Sequence edits to a minibinder against a tail assembly chaperone

Target, a tail assembly chaperone: MSDTNESEKSRSKLYDMVVRGKTYRETLDFEMFGEEVEVVLRPLVDAEFLPITALMQELLDIDEEEAIEQIREAKEEAEKEHGEGAPIDISVFDEDFVLLMQKAAKLGIDGESMGHTQEEVDFMVENMVGGYSVELGGEVLDLAGDIRDAERFRGRGASR

Starting binder: RPIRFFDLWREVRRARRNGGDKAEIRRLSRRLIAFAASSPNPAIRAYRLIFAASAVGYDLELGLRVLRLLKETKKE

Structure prediction before any mutation:
Amino acid sequence: MSDTNESEKSRSKLYDMVVRGKTYRETLDFEMFGEEVEVVLRPLVDAEFLPITALMQELLDIDEEEAIEQIREAKEEAEKEHGEGAPIDISVFDEDFVLLMQKAAKLGIDGESMGHTQEEVDFMVENMVGGYSVELGGEVLDLAGDIRDAERFRGRGASR
Amino acid sequence: RPIRFFDLWREVRRARRNGGDKAEIRRLSRRLIAFAASSPNPAIRAYRLIFAASAVGYDLELGLRVLRLLKETKKE
């Protein structure tokens, strides 16, 4: 293909911004078992991100009175076993939330940059222990959600 | 670089694990909740509040605040 064909290609600013977003990568220094590992993340495209946000909003069907009662019961149980002021675990990491975060992680970890196939990324996410997969899912969603307002893409290219 | 939500979330959990000053831990926890609650996208606010709950559940008042914020987020 010649340079003439490439130079005649009509590339709108819209096209350039789409390419900039799609090729963006962020390296995260992620701590696992007291060691830092590098994880390369990519922004999720709308077809990936918006279904996840829709499902996230369905997970918000929380009855406040039931949740308050559950907290009181957990506090009473913890203090009965461990004394006044005992910490309670009111984590809302139920199975649906975990699966949704893992879906985000599988999509947003850029296996190609790390020398991994998608199957290997899926294996790693499915086999993490200690809640790391949920944490990575959150990091992926933060990248996708922040990308509209992130200084990452405002660019100071004119100053270079 | 701006402070990220998960940096603050990890700071709260680390402070709790290390047994630091309780007043400082509570101050960091309140900041974490405010960070999550200020998220303009309700889906982002939702998962950030869920993570916040996992970090601040040691304190009943803060846990209840997070749950109320989650309920308010659902109304959007």
């Amino acid at each position: 293909m010649s340079d003439t064909n490439e130079s005649e290609k009509s590339r709108s600013k819209l096209y350039d911004m789409v390419v900039r977003g799609k090729t963006y990568r962020e390296t995260l220094d992620f701590e696992m078992f007291g060691e830092e590992v590098e994880v390369v993340l990519r922004p999720l495209v709308d077809a990936e991100f918006l279904p996840i946000t829709a499902l996230m909003q369905e997970l918000l069907d929380i009855d406040e009175e039931e949740a308050i009662e559950q907290i009181r019961e957990a506090k009473e149980e913890a203090e009965k076993e461990h004394g006044e002021g005992a910490p309670i675990d009111i984590s809302v990491f139920d199975e649906d939330f975990v699966l949704l975060m893992q879906k985000a992680a599988k999509l947003g970890i850029d296996g190609e940059s790390m020398g991994h196939t998608q199957e290997e990324v899926d294996f790693m996410v499915e086999n993490m222990v200690g809640g790391y997969s949920v944490e990575l899912g959150g990091e992926v969603l933060d990248l996708a959600g922040d990308i509209r307002d992130a200084e990452r893409f405002r660019g100071r290219g004119a100053s270079r | 670089r701006p402070i990220r939500f998960f940096d603050l979330w990890r700071e709260v959990r680390r402070a709790r694990r290390n047994g630091g000053d309780k007043a400082e831990i509570r101050r960091l926890s309140r900041r974490l909740i405010a960070f999550a609650a200020s998220s303009p996208n309700p889906a982002i606010r939702a998962y950030r509040l869920i993570f916040a709950a996992s970090a601040v559940g040691y304190d009943l008042e803060l846990g209840l605040r997070v749950l109320r914020l989650l309920k308010e987020t659902k109304k959007e």

Every structure described here, and every gain, loss or lack of change in binding, is computed rather than measured.

Variant 1. The binder receives Phe51→Tyr and Lys71→Tyr. Phe51, in helix 3, sits against the target's Phe93, Phe97, Met101, Val134, Glu135 and Gly138, while Lys71, in helix 4, touches target Glu64. The predicted change in binding is a large decrease, so the starting binder remains the parent sequence. Tyr51 keeps most of those neighbours and hydrogen-bonds to the Val134 backbone, and Tyr71 still meets Glu64. A hydroxyl may be costly in this largely nonpolar pocket, though the two edits cannot be separated.

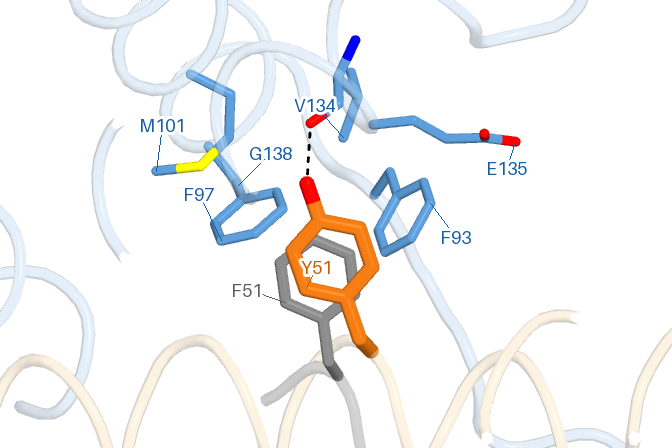
Phe51→Tyr beside target Phe93, Phe97, Met101 and Val134, with the old side chain gray, the new one orange and target residues blue. Dashes in these pictures mark polar contacts in a single prediction; the discussion ignores those that don't recur across predictions.

Variant 2. Gly63→Gln adds a side chain in helix 4, where glycine only grazes the target's Ile71 and Ile90. This change increases predicted affinity and enters the parent sequence. Gln63 rests on Ile90, and binder Tyr58 gains contact with target Pro87 and Ile88, although binder Ile44 leaves target Phe49 and binder Leu67 leaves target Ile71. Glutamine probably fills space beside the target loop, and it may also steady the helix.

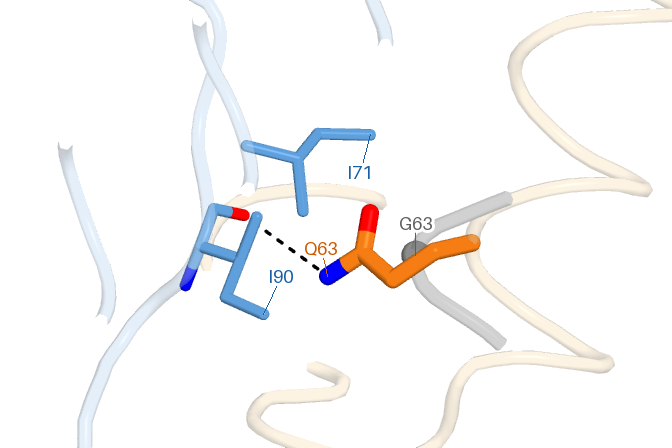
Gly63→Gln with target Ile71 and Ile90.

Variant 3. Tyr58→Ala removes a ring from a binder loop, where it touches the target's Lys75, Pro87 and Ile88. Relative to the parent sequence, predicted binding is about unchanged, and tyrosine stays. Alanine loses Lys75 but still reaches Pro87 and Ile88, suggesting that the ring itself adds little.

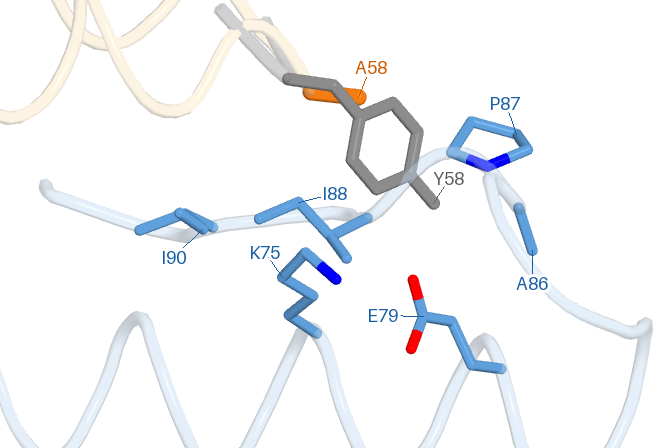
Tyr58→Ala near target Lys75, Pro87 and Ile88.

Variant 4. Phe51→Asn puts a small amide in place of the ring lying against the target's Phe93, Phe97, Val134, Glu135 and Gly138. I'd call this a heavy loss for predicted binding, and it is dropped. Asn51 makes only glancing contact with the pocket, and the salt bridge from binder Arg10 to target Glu139 disappears. The likely cause is that a short, polar side chain leaves the hydrophobic surface poorly covered.

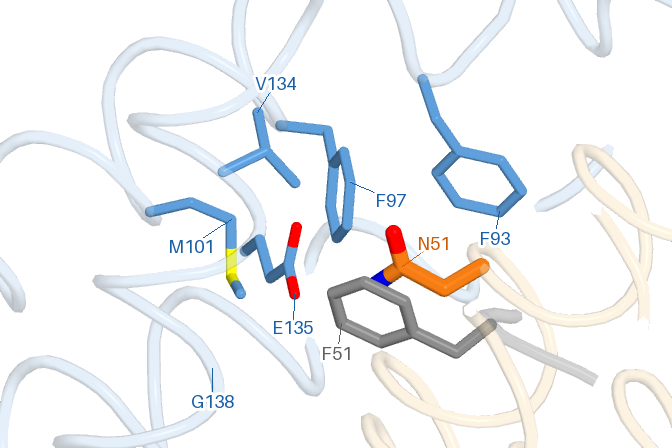
Phe51→Asn among target Phe93, Phe97, Met101 and Val134.

Variant 5. Arg13→Met changes a helix 1 residue that has no consistent contact with the target. The variant shows essentially unchanged predicted binding and is not kept. Methionine finds no lasting partner either, which probably explains the tolerance, despite small contact shifts elsewhere.

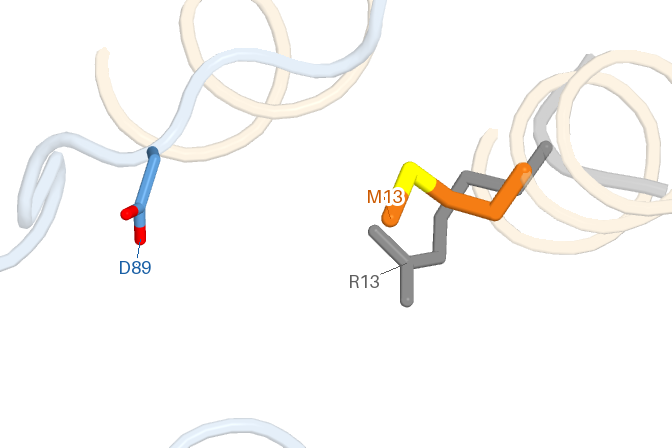
Arg13→Met with target Asp89.

Variant 6. Lys74→Arg alters a helix 4 residue that leans on the target's Leu60 and Asp61 and forms a salt bridge with the latter. The computed effect on binding is negligible, so lysine stays. Arginine preserves both the Leu60 contact and the salt bridge, and either cation appears to serve.

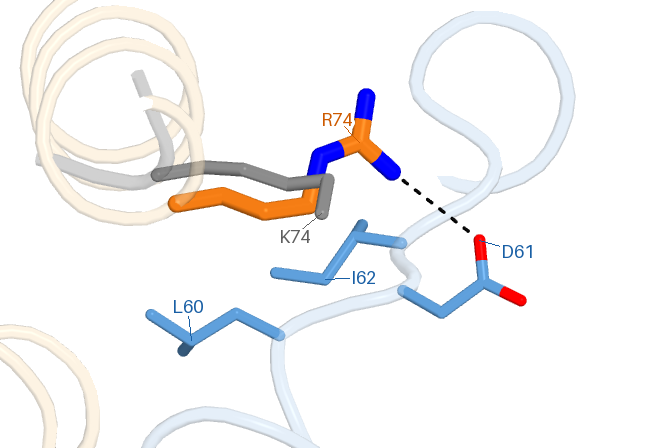
Lys74→Arg beside target Leu60, Asp61 and Ile62.

Variant 7. Arg13→Thr comes with Ser54→Leu. Arg13 has no regular target partner, while Ser54, in helix 3, touches the target's Ser91 and Phe93. Together the edits decrease predicted affinity, and neither is carried forward. Thr13 remains unengaged, Leu54 keeps only Phe93, and binder Phe51 loses its own contact with Phe93. The bulkier leucine may disturb that neighbouring ring, but threonine could also weaken helix 1.

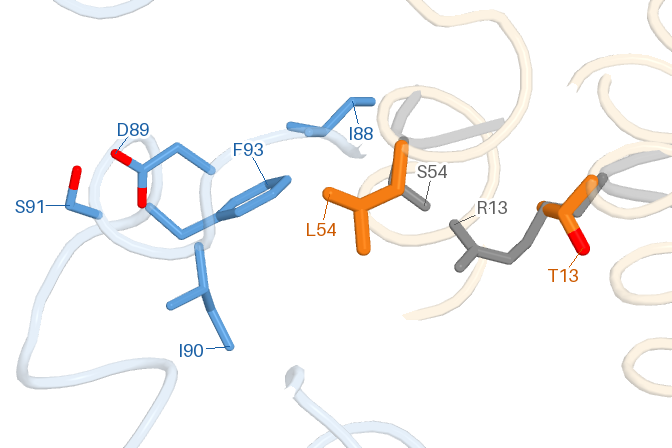
Ser54→Leu and Arg13→Thr with target Asp89, Ser91 and Phe93.

Variant 8. Arg48→Phe replaces the helix 3 residue that forms salt bridges with the target's Asp142 and Asp146. Predicted binding is greatly weakened relative to the parent sequence, which keeps arginine. The variant cannot be placed reliably on the target, so its contacts are unknown. A plausible reading is that this acidic patch needs a positive partner, which phenylalanine cannot supply.

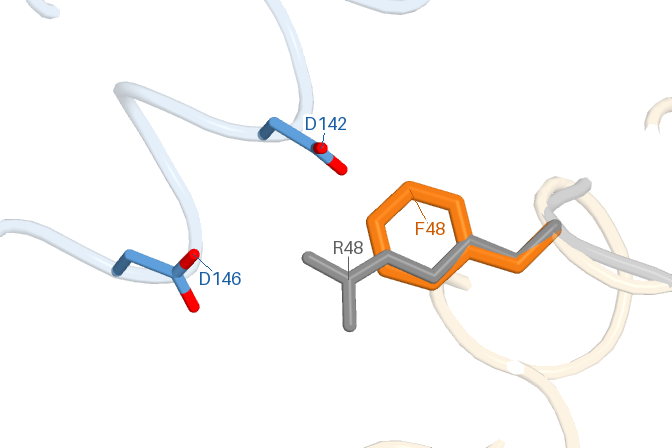
Arg48→Phe, laid onto the parent sequence's pose, beside target Asp142 and Asp146.

Variant 9. Leu67→Val shortens a helix 4 side chain that touches the target's Ala67. I'd call this a win for predicted binding, and it joins the parent sequence. Valine meets target Glu64 as well as Ala67, and binder Arg68 gains a salt bridge to Glu64. Binder Pro42 and Tyr58 pick up target Gln57 and Ile90 respectively, while some packing on target Leu60 and Asp61 is lost. The smaller residue may let helix 4 settle more favorably.

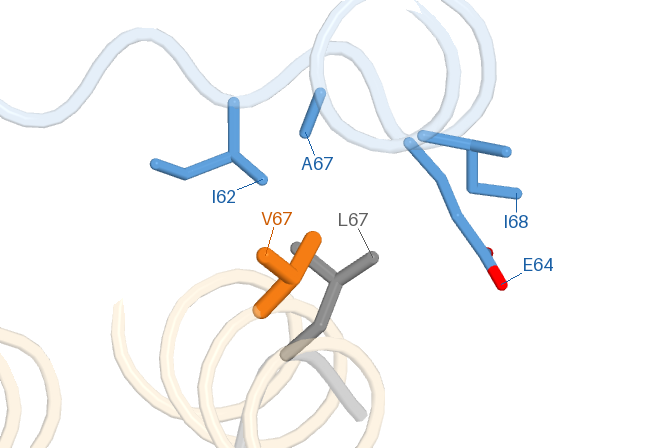
Leu67→Val among target Ile62, Glu64, Ala67 and Ile68.

Variant 10. Lys71→Ile removes a charge from helix 4, where lysine touches the target's Ile62 and forms a salt bridge with its Glu64. The variant shows about the same predicted binding and is set aside. Isoleucine lies against both target residues, so either the salt bridge is worth little or nonpolar contact makes up for it.

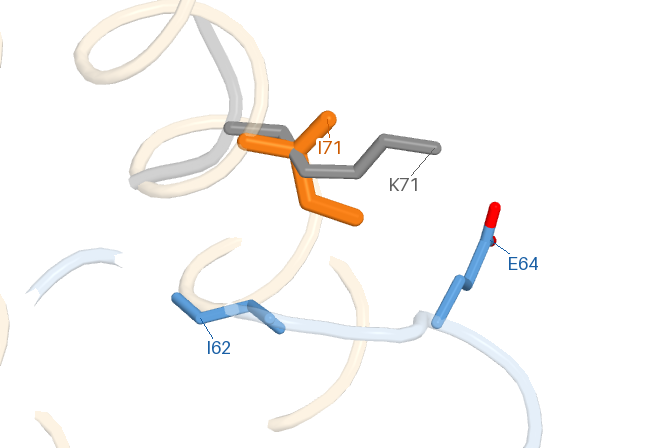
Lys71→Ile with target Ile62 and Glu64.

Variant 11. Ser54→Asp changes a residue that touches target Phe93 and now makes a backbone hydrogen bond to target Ser91. No appreciable change in binding is predicted, and serine stays. Aspartate keeps Phe93 but loses the hydrogen bond, while binder helix 4 gains contact with target Leu60, Glu64 and Lys75. These shifts may offset each other, and a compact side chain seems acceptable here even when charged.

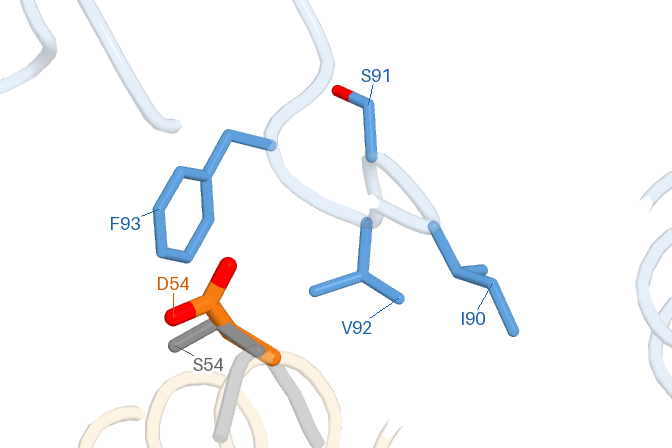
Ser54→Asp beside target Ile90, Ser91, Val92 and Phe93.

Variant 12. Trp9→Phe and Phe51→His exchange two rings. Trp9, in helix 1, rests on target Glu135, and Phe51 occupies the pocket around target Phe93, Phe97 and Val134. The pair sharply decreases predicted affinity and is discarded. Phe9 still touches Glu135, whereas His51 loses target Phe93, Glu135 and Gly138, gaining Met101 and a hydrogen bond to the Val134 backbone. Neither edit is isolated, but the result fits the idea that this pocket disfavors polar groups, as with tyrosine and asparagine.

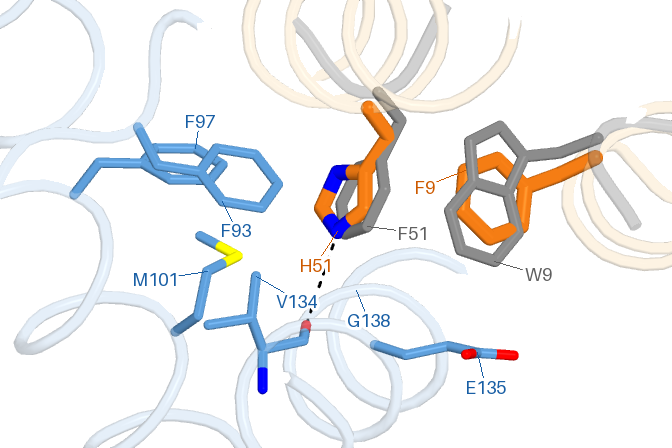
Phe51→His and Trp9→Phe with target Phe93, Phe97, Val134 and Glu135.

Variant 13. Tyr47→His is paired with Gln63→Leu. Tyr47, in helix 3, lies against the target's Met56, Phe97, Leu141 and Asp142, hydrogen-bonding to the backbone of the last two and to the Asp142 side chain. Gln63 touches target Ile71 and Ile90. Predicted binding falls far below that of the parent sequence, which stands. His47 hydrogen-bonds to target Asp142 and the Gly138 backbone but no longer reaches Phe97, and Leu63 loses Ile90. Either loss of packing could contribute.

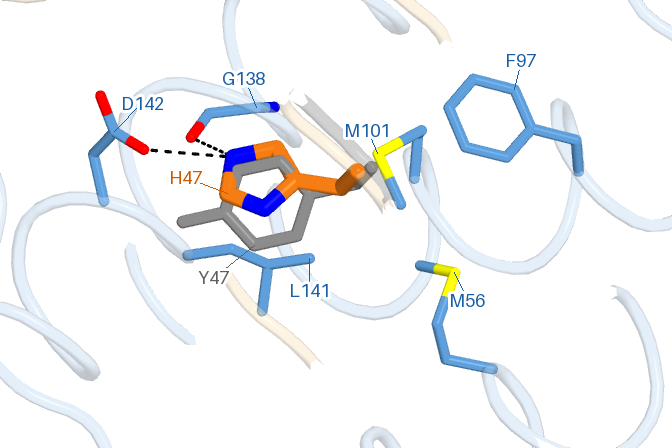
Tyr47→His among target Met56, Phe97, Gly138, Leu141 and Asp142.

Variant 14. Tyr47→His now comes alone, replacing the ring that spans the target from Met56 and Phe97 to Leu141 and Asp142. I'd call it a large loss for predicted binding, and it is rejected. Histidine thus does the damage without any edit at position 63. It again hydrogen-bonds to target Gly138 and Asp142 while missing Phe97, suggesting that polar bonds cannot replace nonpolar reach into this pocket.

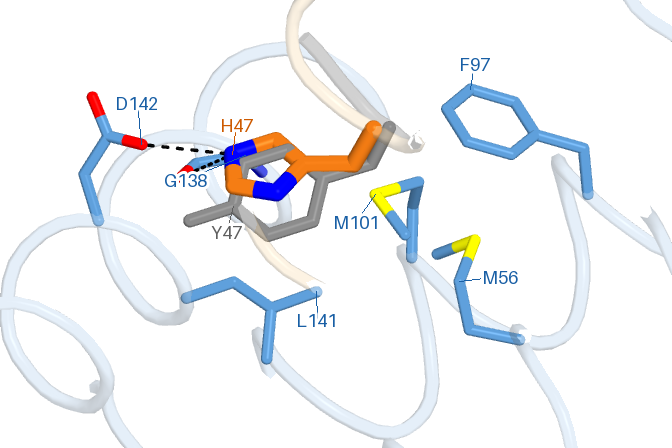
Tyr47→His with target Met56, Phe97, Met101 and Asp142.

Variant 15. Arg10→Met neutralizes a helix 1 residue that forms salt bridges with the target's Glu135 and Glu139. The variant shows greatly reduced predicted binding, so arginine is retained. Met10 only brushes Glu135, and binder Tyr47 loses some of its interactions with target Leu141 and Asp142. The charge pairing probably anchors helix 1 and may help position the neighbouring core.

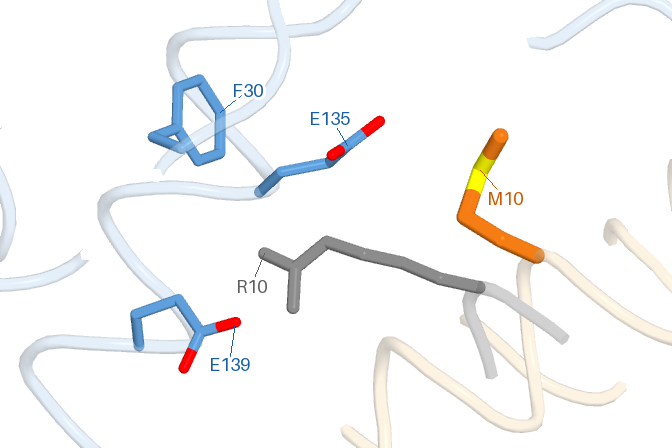
Arg10→Met near target Phe30, Glu135 and Glu139.

Variant 16. Tyr47→Met comes with Leu64→Ile. Tyr47 contacts the target's Met56 and Phe97 and hydrogen-bonds to its Leu141 and Asp142, while Leu64, in helix 4, touches target Ile68. The predicted change in binding is an increase, and both edits enter the parent sequence. Met47 gives up the hydrogen bonds but nestles among target Met56, Phe97, Met101, Gly138 and Leu141. Ile64 stays on Ile68, and binder Ile44 gains target Phe49 and Leu141. A flexible, nonpolar chain that reaches Phe97 may suit this pocket, although the gain cannot be assigned to either edit alone.

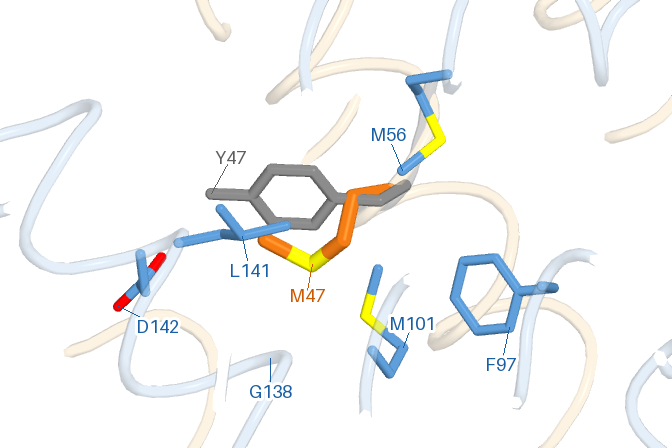
Tyr47→Met among target Met56, Phe97, Met101, Gly138 and Leu141.

Variant 17. Arg68→Gln changes a helix 4 residue that lies along target Glu64 and forms a salt bridge with it. The edit leaves predicted affinity about where it is and is not adopted. Glutamine hydrogen-bonds to Glu64 instead, which appears to be an adequate substitute.

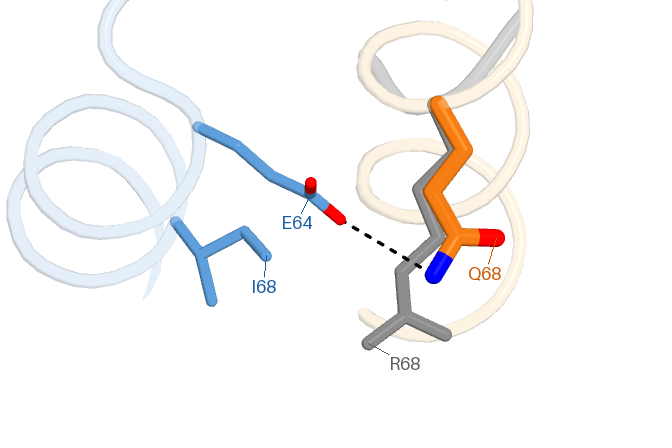
Arg68→Gln beside target Glu64 and Ile68.

The best design is variant 16, which carries Tyr47→Met, Gly63→Gln, Leu64→Ile and Leu67→Val. Its predicted binding is far better than that of the starting binder, and its interface is modelled with confidence.

Final binder: RPIRFFDLWREVRRARRNGGDKAEIRRLSRRLIAFAASSPNPAIRAMRLIFAASAVGYDLELQIRVVRLLKETKKE

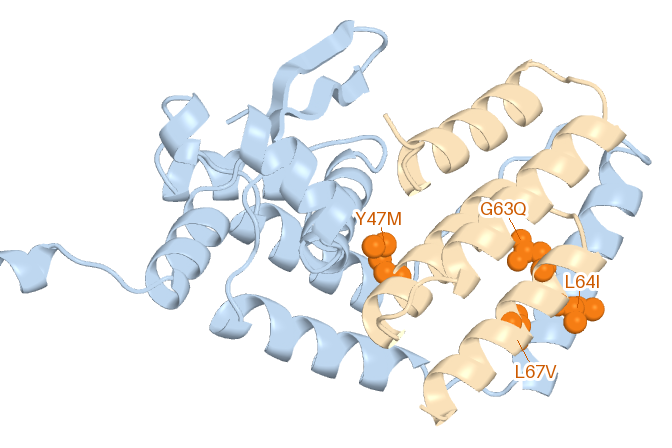
The final complex, with the target pale blue, the binder pale orange and the side chains that differ from the start as orange spheres.

The predictions favor a nonpolar core on binder helix 3, flanked by positive charge. Position 51 does best with phenylalanine against target Phe93, Phe97 and Val134. Position 47 appears to need a side chain long and hydrophobic enough to reach target Phe97, with methionine in the best design. Beside this core, binder Arg10 pairs with target Glu135 and Glu139, and binder Arg48 with target Asp142 and Asp146.

On binder helix 4, the predictions favor glutamine over glycine at 63, near target Ile71, and valine over leucine at 67, against target Glu64 and Ala67. Isoleucine at 64 is supported only in company with Met47. Binder positions 13, 54, 58, 68, 71 and 74 each tolerate the single edit tried there. The predictions argue against polar replacements for Phe51, histidine at 47, nonpolar replacements for Arg10 or Arg48 and, less certainly, a bulky residue at 54.